Q: How does a small helical binder grip a site made mostly of loops, where a few hydrophobic side chains lie among lysines and arginines? The target is a 3'-5' exonuclease from Puniceicoccales, possibly just one domain.

Target: MSPAIKITKEEINDLPLNAYEGPITIVDDDEKLAKALKELRKEKILGFDTESRPSFKKGQNYPASLIQLGGEHHIWLFQISNFASLDALWEILADEEIIKAGVAIADDIKKLQELQDFTPGGFVEIATLSTQAGILNTGLRSLAALLLGFRISKRAQVSNWAKNTLTDIQIQYAATDAWVSRELYLHMQQLSQRAAARAKTASS

Starting minibinder, 71 residues: MTIEELQDRAIDLFALLIDYAEETGDYELEDRLFDMFDDLADRVDENDGNASEIFREAIRELEAIFERSRR

Modelled complex:
């Protein structure tokens, strides 16, 4: 059975609130970066998101302040202005063997390329997958509600992500977005596998 | 106040009020606050020379909402 084609704001607001409750590491120096990279290379599928200080002027965007990478059992939040070099982290972003899945990620990738250019590898736009499955919603929060059955907080969405110390609300918000992005990718992958299996049976 | 200080004050007020709106389940206020943020960004972008006045007006409006929510 196909999932519902769309969900309304009113339906979303009636769902239970959920958030990521597992381990989170704030990667804010080169030593923590090196440790995180060892663990990241063991992952095959990462949820991906970025955060920036809000801008009030079109055509002027602040650089990305935070990269979220959500693994199977752990979320890493990288405060990237603290690193002496972006090379090793960017190798993860360029690695086509590691999936980085997110929603509306084209602008995120562009912002990261402005910091240091790279050829993106393994990035997957979840909204493309959901549209191919006949789902009209394309946003992270609506897809989480429709496909995962819960809503997620908008607290901290408008906040200063460039500060040296993130608040607990910012940490929870950023980790939850990466976690949900990974969960949505896995859900879409299962739907695709089930659709392919049905097509083979019908044609045989 | 500098333009940067006004901008930061506005961001802090939006964050405070959005937090309050979600905590109390006031989704109408939450939606209004996000619409206000988008409108502020558009107005500042369209009226570069008046940005300080536009931020001051937005801050007063946000402060009025905050005062009403305390009651």
């Amino acid at each position: 059975m196909s999932p519902a084609i769309k969900i309304t704001k009113e339906e979303i607001n009636d769902l239970p609130l959920n958030a990521y409750e597992g381990p989170i590491t704030i990667v804010d120096d080169d030593e923590k970066l090196a440790k995180a990279l060892k663990e990241l290379r063991k992952e095959k599928i990462l949820g991906f998101d970025t955060e920036s200080r809000p801008s009030f002027k079109k055509g002027q965007n602040y650089p990305a302040s935070l990269i979220q990478l959500g693994g199977e059992h752990h979320i890493w939040l990288f405060q990237i202005s603290n690193f002496a070099s972006l090379d090793a982290l960017w190798e993860i972003l360029a690695d086509e063997e590691i999936i980085k899945a997110g929603v509306a990620i084209a602008d995120d990738i562009k912002k990261l390329q402005e910091l240091q250019d790279f050829t993106p590898g393994g990035f997957v736009e979840i909204a493309t997958l959901s549209t191919q499955a006949g789902i009209l919603n394309t946003g992270l929060r609506s897809l989480a509600a429709l496909l995962l059955g819960f809503r997620i907080s908008k607290r901290a969405q408008v906040s200063n992500w460039a500060k040296n110390t993130l608040t607990d609300i910012q940490i929870q918000y950023a980790a939850t977005d990466a976690w949900v992005s990974r969960e949505l990718y896995l859900h879409m992958q299962q739907l695709s596998q089930r659709a392919a299996a049905r097509a083979k049976t019908a044609s045989s | 106040m500098t333009i940067e200080e006004l901008q930061d004050r506005a961001i802090d007020l939006f964050a405070l009020l959005i937090d309050y709106a979600e905590e109390t389940g006031d989704y109408e206020l939450e939606d209004r606050l996000f619409d206000m943020f988008d409108d502020l960004a558009d107005r500042v972008d369209e009226n570069d020379g008046n940005a300080s006045e536009i931020f001051r007006e937005a801050i007063r409006e946000l402060e009025a909402i905050f005062e009403r929510s305390r009651r």

A: It has to cover nonpolar surface without stranding charges away from water. All structures and binding outcomes here are computed predictions, not measurements.

Q: Would Phe14→Tyr, Ala41→Lys and Phe55→Trp, one in each helix, mature affinity?

A: No, predicted affinity erodes. Tyr14 loses steady contact with target Val158. Positions 41 and 55 still meet target Phe56, but the binder's Gln7 and Leu40 leave it. The starting sequence remains the working design.

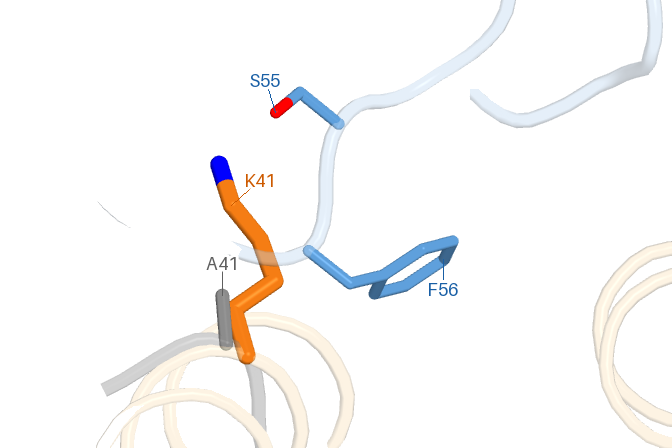
Ala41→Lys beside target Ser55 and Phe56, with the old side chain gray, the new orange and the target blue. Throughout, dashed lines are the polar contacts of just the one model drawn; the text counts only contacts that most of the models share.

Q: Do Glu22→Lys, Phe34→Tyr and Phe37→Trp damage binding?

A: They do; predicted binding suffers greatly, with no reliable placement. In helix 1, Glu22 normally hydrogen-bonds to target Ser153 and the Lys154 backbone, beside Arg155, so lysine may be repelled. The two helix 2 rings that cover target Val158 also change, clouding the cause.

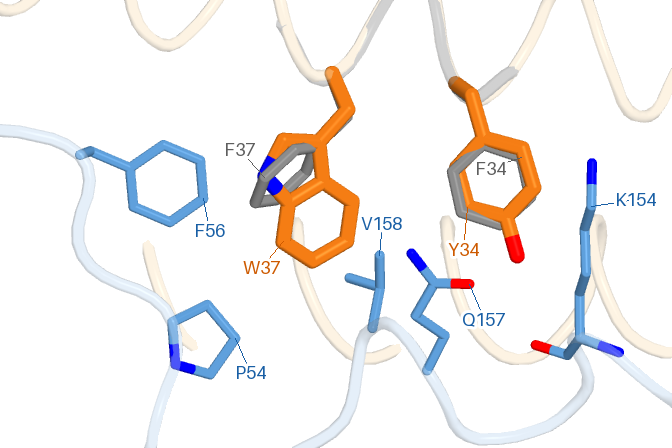
Phe37→Trp and Phe34→Tyr overlaid on the earlier pose, near target Phe56 and Val158.

Q: Do Ile11→Tyr, Ile18→Leu and Asp19→Pro, all in helix 1, make a weaker binder?

A: Yes, weaker in prediction. Tyr11 adds hydrogen bonds and Leu18 keeps target Val158, but Pro19 gives up a salt bridge to target Arg155. Proline may also strain the helix.

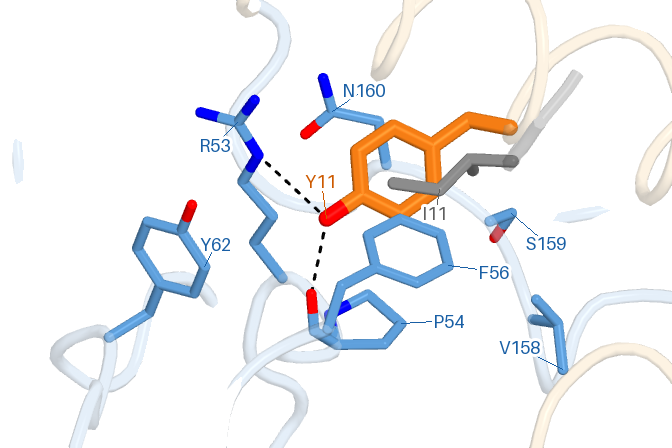
Ile11→Tyr among target Arg53, Pro54, Phe56 and Asn160.

Q: With Glu22→Lys, Phe37→Leu and Asp48→Phe, should we expect improvement?

A: No, expect a steep decline and no trustworthy bound structure. Both acids face basic loops, with the binder's loop residue Asp48 pairing with target Lys57, so lost charge complementarity is plausible.

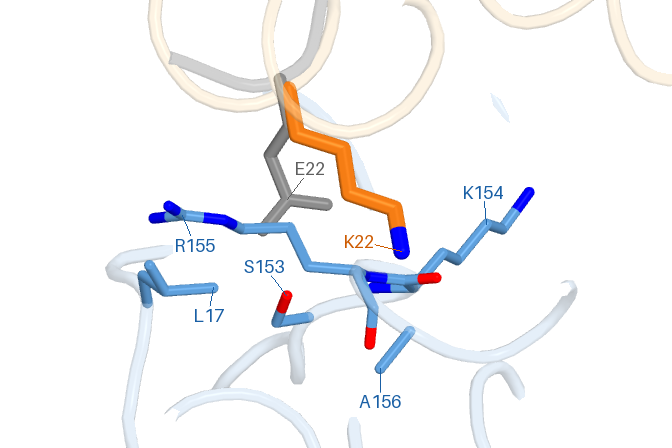
Glu22→Lys overlaid on the earlier pose, near target Ser153, Lys154 and Arg155.

Q: Do Glu22→Ser, Asp31→Arg and Asp48→Glu leave binding intact?

A: No, predicted binding is badly impaired, and the docking is uncertain. Serine may be too short for Glu22's hydrogen bonds, while arginine reverses the helix 2 charge that pairs with target Lys9.

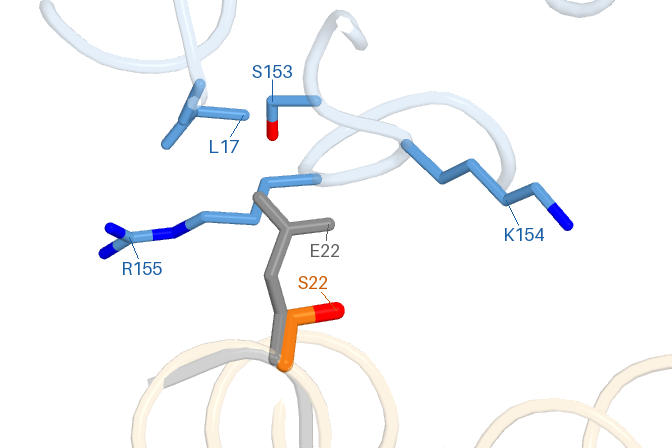
Glu22→Ser overlaid on the earlier pose, near target Ser153, Lys154 and Arg155.

Q: Would Ile18→Leu, Phe34→Lys and Asp45→Glu count as affinity-maturing?

A: No, computed affinity falls sharply, and no convincing complex emerges. Phe34 ordinarily lies against target Lys154, Gln157 and Val158. Replacing that ring with a positive charge is suspect, though this round cannot isolate it.

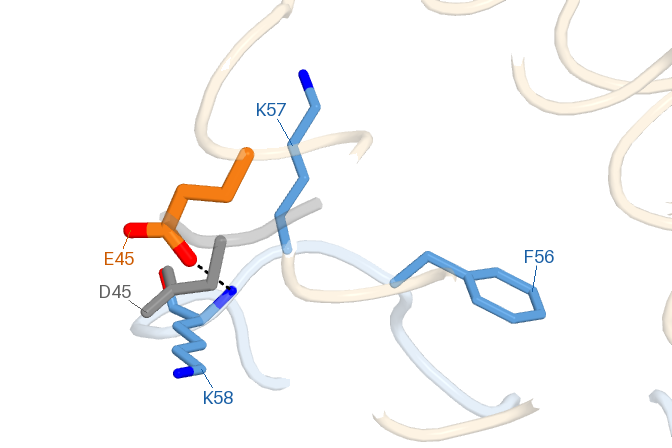
Asp45→Glu beside target Phe56, Lys57 and Lys58.

Q: Assess whether Glu23→Asp and Ala41→Lys damage binding.

A: They don't; predicted binding improves, and both enter the working design. In helix 1, Glu23 has no steady partner, whereas the shorter Asp23 forms a salt bridge with target Arg155. Lys41 rests on target Phe56, as alanine does, and the binder's Ile11 gains target Val158. Either mutation could contribute.

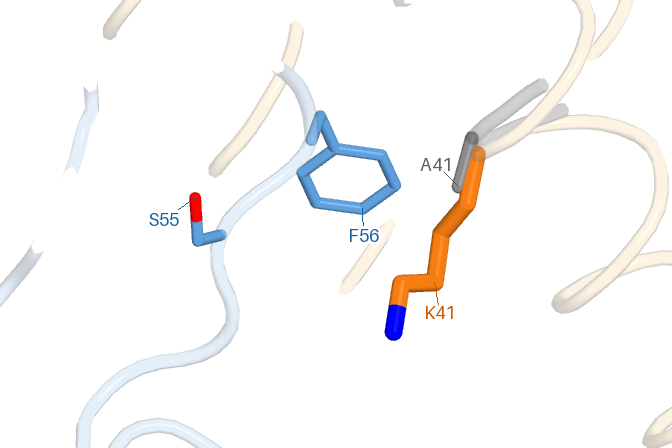
Ala41→Lys beside target Ser55 and Phe56.

Q: Is the binder weaker with Ile18→Leu, Asp19→Tyr and Lys41→Asn?

A: Yes, it is predicted to be much weaker. Tyr19 trades the salt bridge for packing on target Arg155 and Ile169, while positions 18 and 41 keep their partners. Ile11 loses target Val158 and Asp45 loses target Lys57, but the contacts don't clearly explain so large a drop.

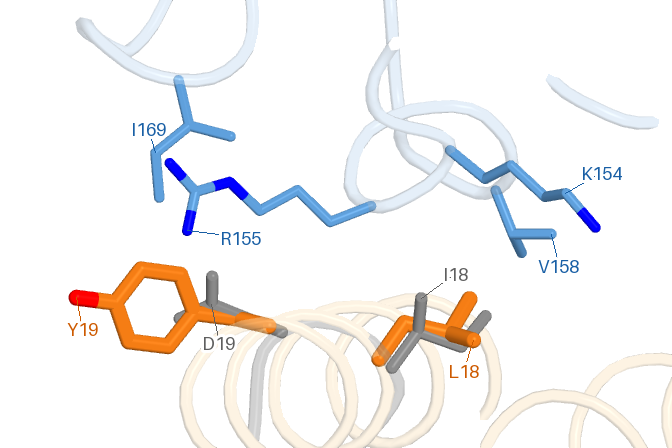
Asp19→Tyr and Ile18→Leu near target Arg155, Val158 and Ile169.

Q: Should Ile11→Leu, Phe37→Tyr and Lys41→Glu improve it?

A: No, expect a large decline. Positions 11 and 18 both lose target Val158, and position 37 loses target Pro54. New hydrogen bonds elsewhere apparently cannot repay that hydrophobic packing.

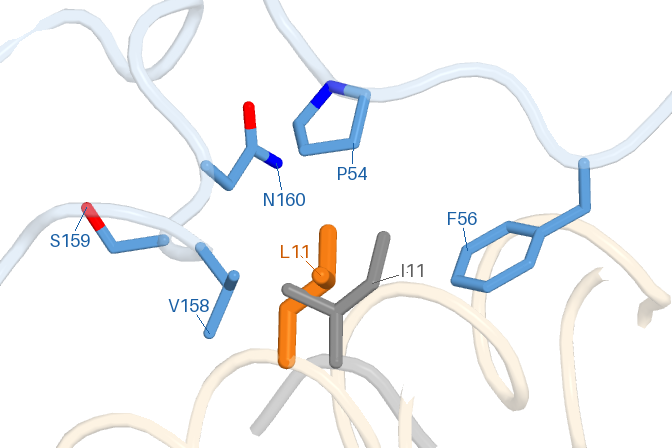
Ile11→Leu among target Pro54, Phe56, Val158 and Asn160.

Q: Does binding survive Gln7→Leu, Asp8→Glu and Tyr27→His intact?

A: No, modelled binding is impaired. In helix 1, Glu8 keeps the salt bridge to target Arg53, but Leu7 cannot hydrogen-bond to target Tyr62. In helix 2, His27 loses target Arg151.

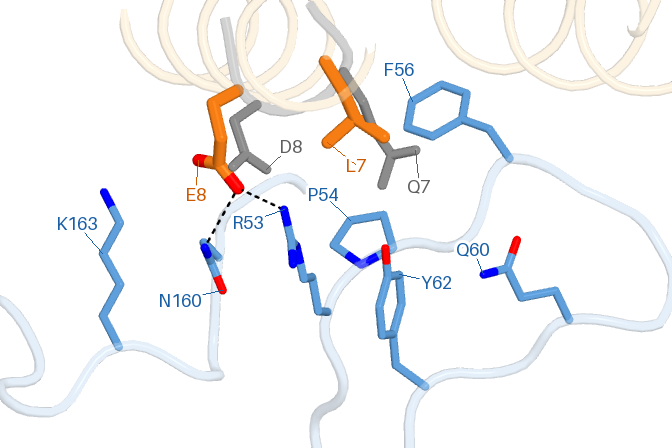
Gln7→Leu and Asp8→Glu near target Arg53, Phe56, Tyr62 and Asn160.

Q: Would Gln7→Trp, Lys41→Met and Val44→Trp mature affinity?

A: No, predicted affinity erodes severely. Both tryptophans contact target Phe56 and bond to its loop's backbone, but binder positions 11, 37, 40 and 41 all lose that ring. The added bulk seems to disrupt its pocket.

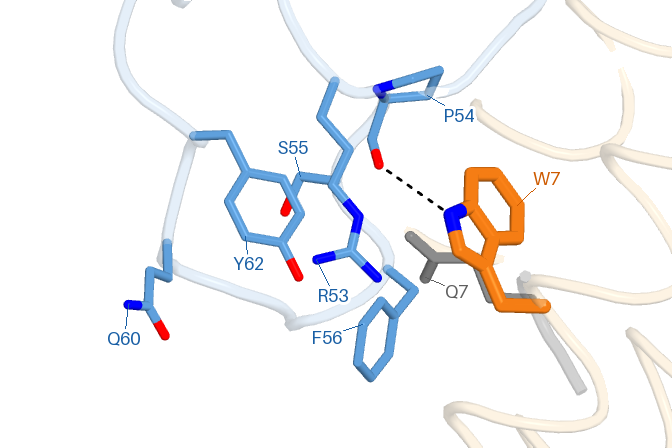
Gln7→Trp against target Pro54, Ser55 and Phe56.

Q: Do Asp19→Ile, Tyr27→Phe and Asp45→Ser harm binding?

A: They don't; computed binding improves, and all three are carried forward. Ile19 exchanges the salt bridge for packing against target Arg155 and Ile169, perhaps affordable because the binder's Asp23 pairs with that arginine. Proline and tyrosine reach the same residues in losing rounds, so this contact alone is insufficient. Phe27 leans on target Arg151 instead of hydrogen-bonding to it, and Ser45, in helix 2, only grazes the target loop that aspartate holds.

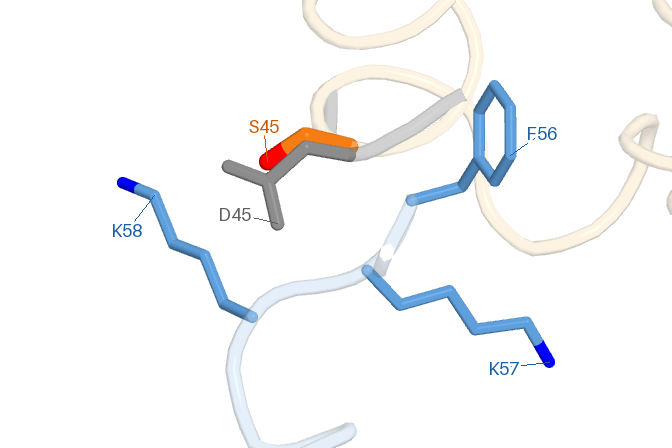
Asp45→Ser beside target Phe56, Lys57 and Lys58.

Q: Might Glu22→Met, Phe37→Met and Leu40→Phe weaken the binder?

A: Yes, greatly, by prediction, leaving no dependable pose. Methionine cannot reproduce Glu22's hydrogen bonds, and the other mutations may reshape the pocket for target Phe56.

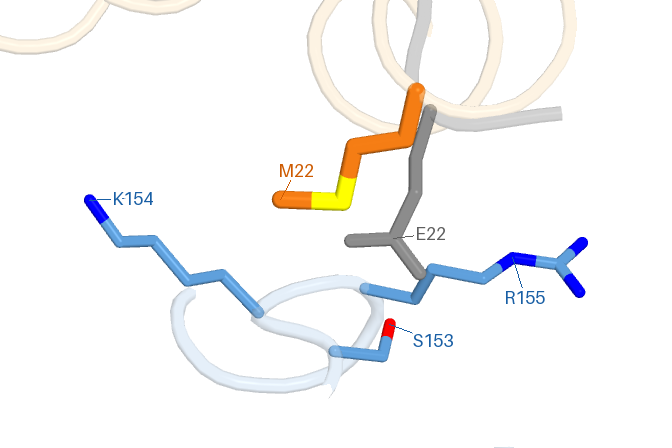
Glu22→Met near target Ser153, Lys154 and Arg155.

Q: If we introduce Phe37→Leu and Phe55→Tyr, should binding improve?

A: No, expect a decline. Tyr55 keeps target Phe56, but the smaller Leu37 misses target Pro54. The binder's Phe34 and Val44 also shed hydrophobic contacts, suggesting a looser fit.

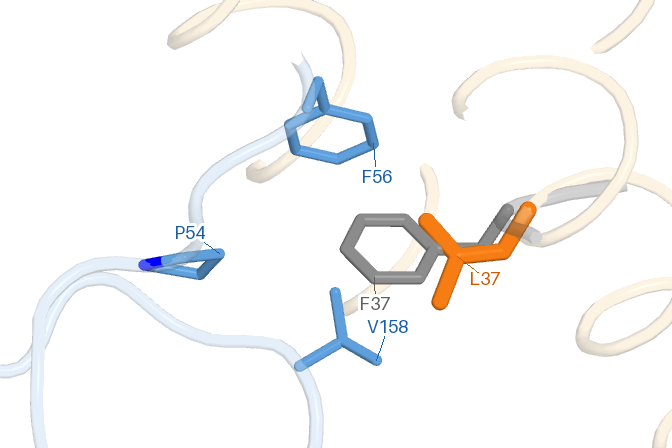
Phe37→Leu among target Pro54, Phe56 and Val158.

Q: Do Asp12→Leu and Phe37→Gln leave binding intact?

A: No, they severely impair predicted binding. Leu12, in helix 1, forfeits a salt bridge to target Lys163. Gln37 retains target Val158 but loses Pro54 and Phe56; an amide probably suits this nonpolar patch poorly.

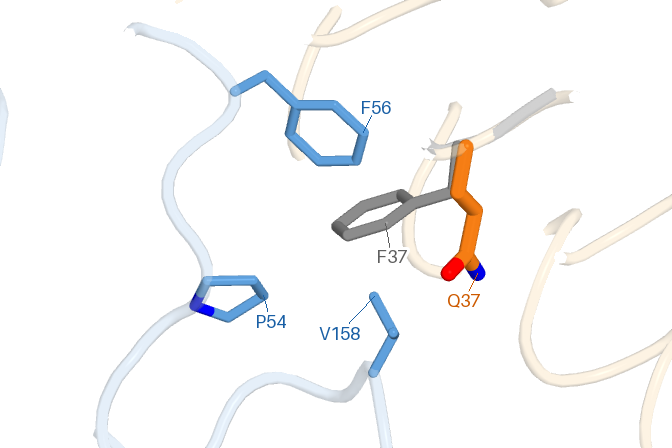
Phe37→Gln among target Pro54, Phe56 and Val158.

Q: Are Phe14→Trp, Glu30→Arg and Phe37→Tyr affinity-maturing?

A: No, modelled affinity erodes. Trp14 gains target Phe56, and Tyr37 keeps its packing while bonding to the backbone of target Ser55. However, Arg30 in helix 2 brings positive charge near target Lys154, and Val44 loses target Phe56, which may outweigh those gains.

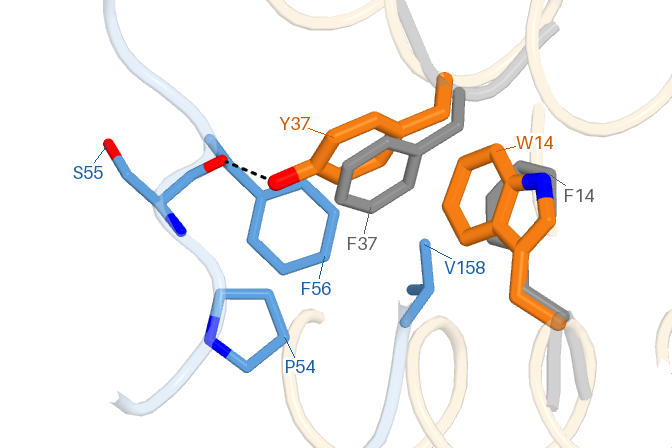
Phe37→Tyr and Phe14→Trp near target Ser55, Phe56 and Val158.

Q: Assess whether Gln7→Asn and Glu22→Lys damage binding.

A: They do; predicted binding suffers heavily, with no credible arrangement. Lysine again faces target Lys154 and Arg155, suggesting repulsion, although shortening Gln7 beside target Phe56 may contribute.

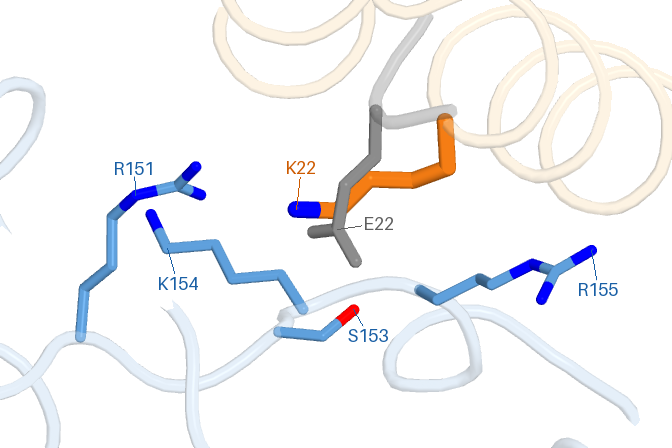
Glu22→Lys near target Arg151, Ser153, Lys154 and Arg155.

Q: Do Ile3→Glu, Ala15→Gln and Leu62→Phe make a weaker binder?

A: Not weaker; predicted stronger, in fact, and all join the working design. In helix 1, Glu3 turns an unengaged position into a salt bridge with target Lys57, and Gln15 hydrogen-bonds to the backbone of target Arg155, which alanine only brushes. Glu22 gains a salt bridge to that arginine, although positions 18, 34 and 37 lose some packing. Position 62, in helix 3, has no steady target contact before or after.

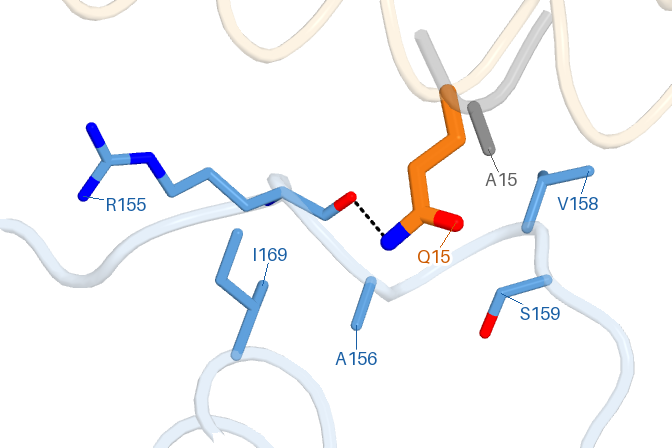
Ala15→Gln near target Arg155 and Val158.

Q: Which design comes out best overall?

A: That one, predicted to bind far better than the start: MTEEELQDRAIDLFQLLIIYAEDTGDFELEDRLFDMFDDLKDRVSENDGNASEIFREAIREFEAIFERSRR

It carries Ile3→Glu, Ala15→Gln, Asp19→Ile, Glu23→Asp, Tyr27→Phe, Ala41→Lys, Asp45→Ser and Leu62→Phe.

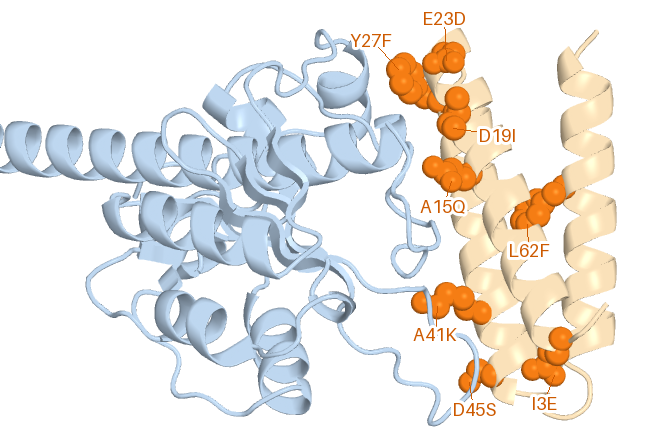
The final complex, with the target pale blue, the binder pale orange and side chains that differ from the start as orange spheres.

Q: What does this target want from a binder?

A: The predictions favor a fitted hydrophobic center bordered by acids, though grouped mutations leave individual contributions uncertain. The binder's Gln7, Ile11, Phe37, Leu40, Lys41, Val44 and Phe55 surround target Phe56, while its Ile11, Phe14 and Phe37 cover target Val158. Nonpolar binder residues Ile19, Phe27 and Phe34 lie against the target's long basic side chains.

Around that center, acids at binder positions 3, 4, 8, 12, 22, 23 and 31 meet lysines and arginines, and the binder's Gln15 and Glu22 hydrogen-bond to the target backbone. Every round replacing Glu22 loses a reliable pose, and every round replacing Phe37 fares worse. The predictions therefore favor keeping both, and avoiding positive charge near target Lys9, Lys154 and Arg155, proline within helix 1, and tryptophans crowding target Phe56.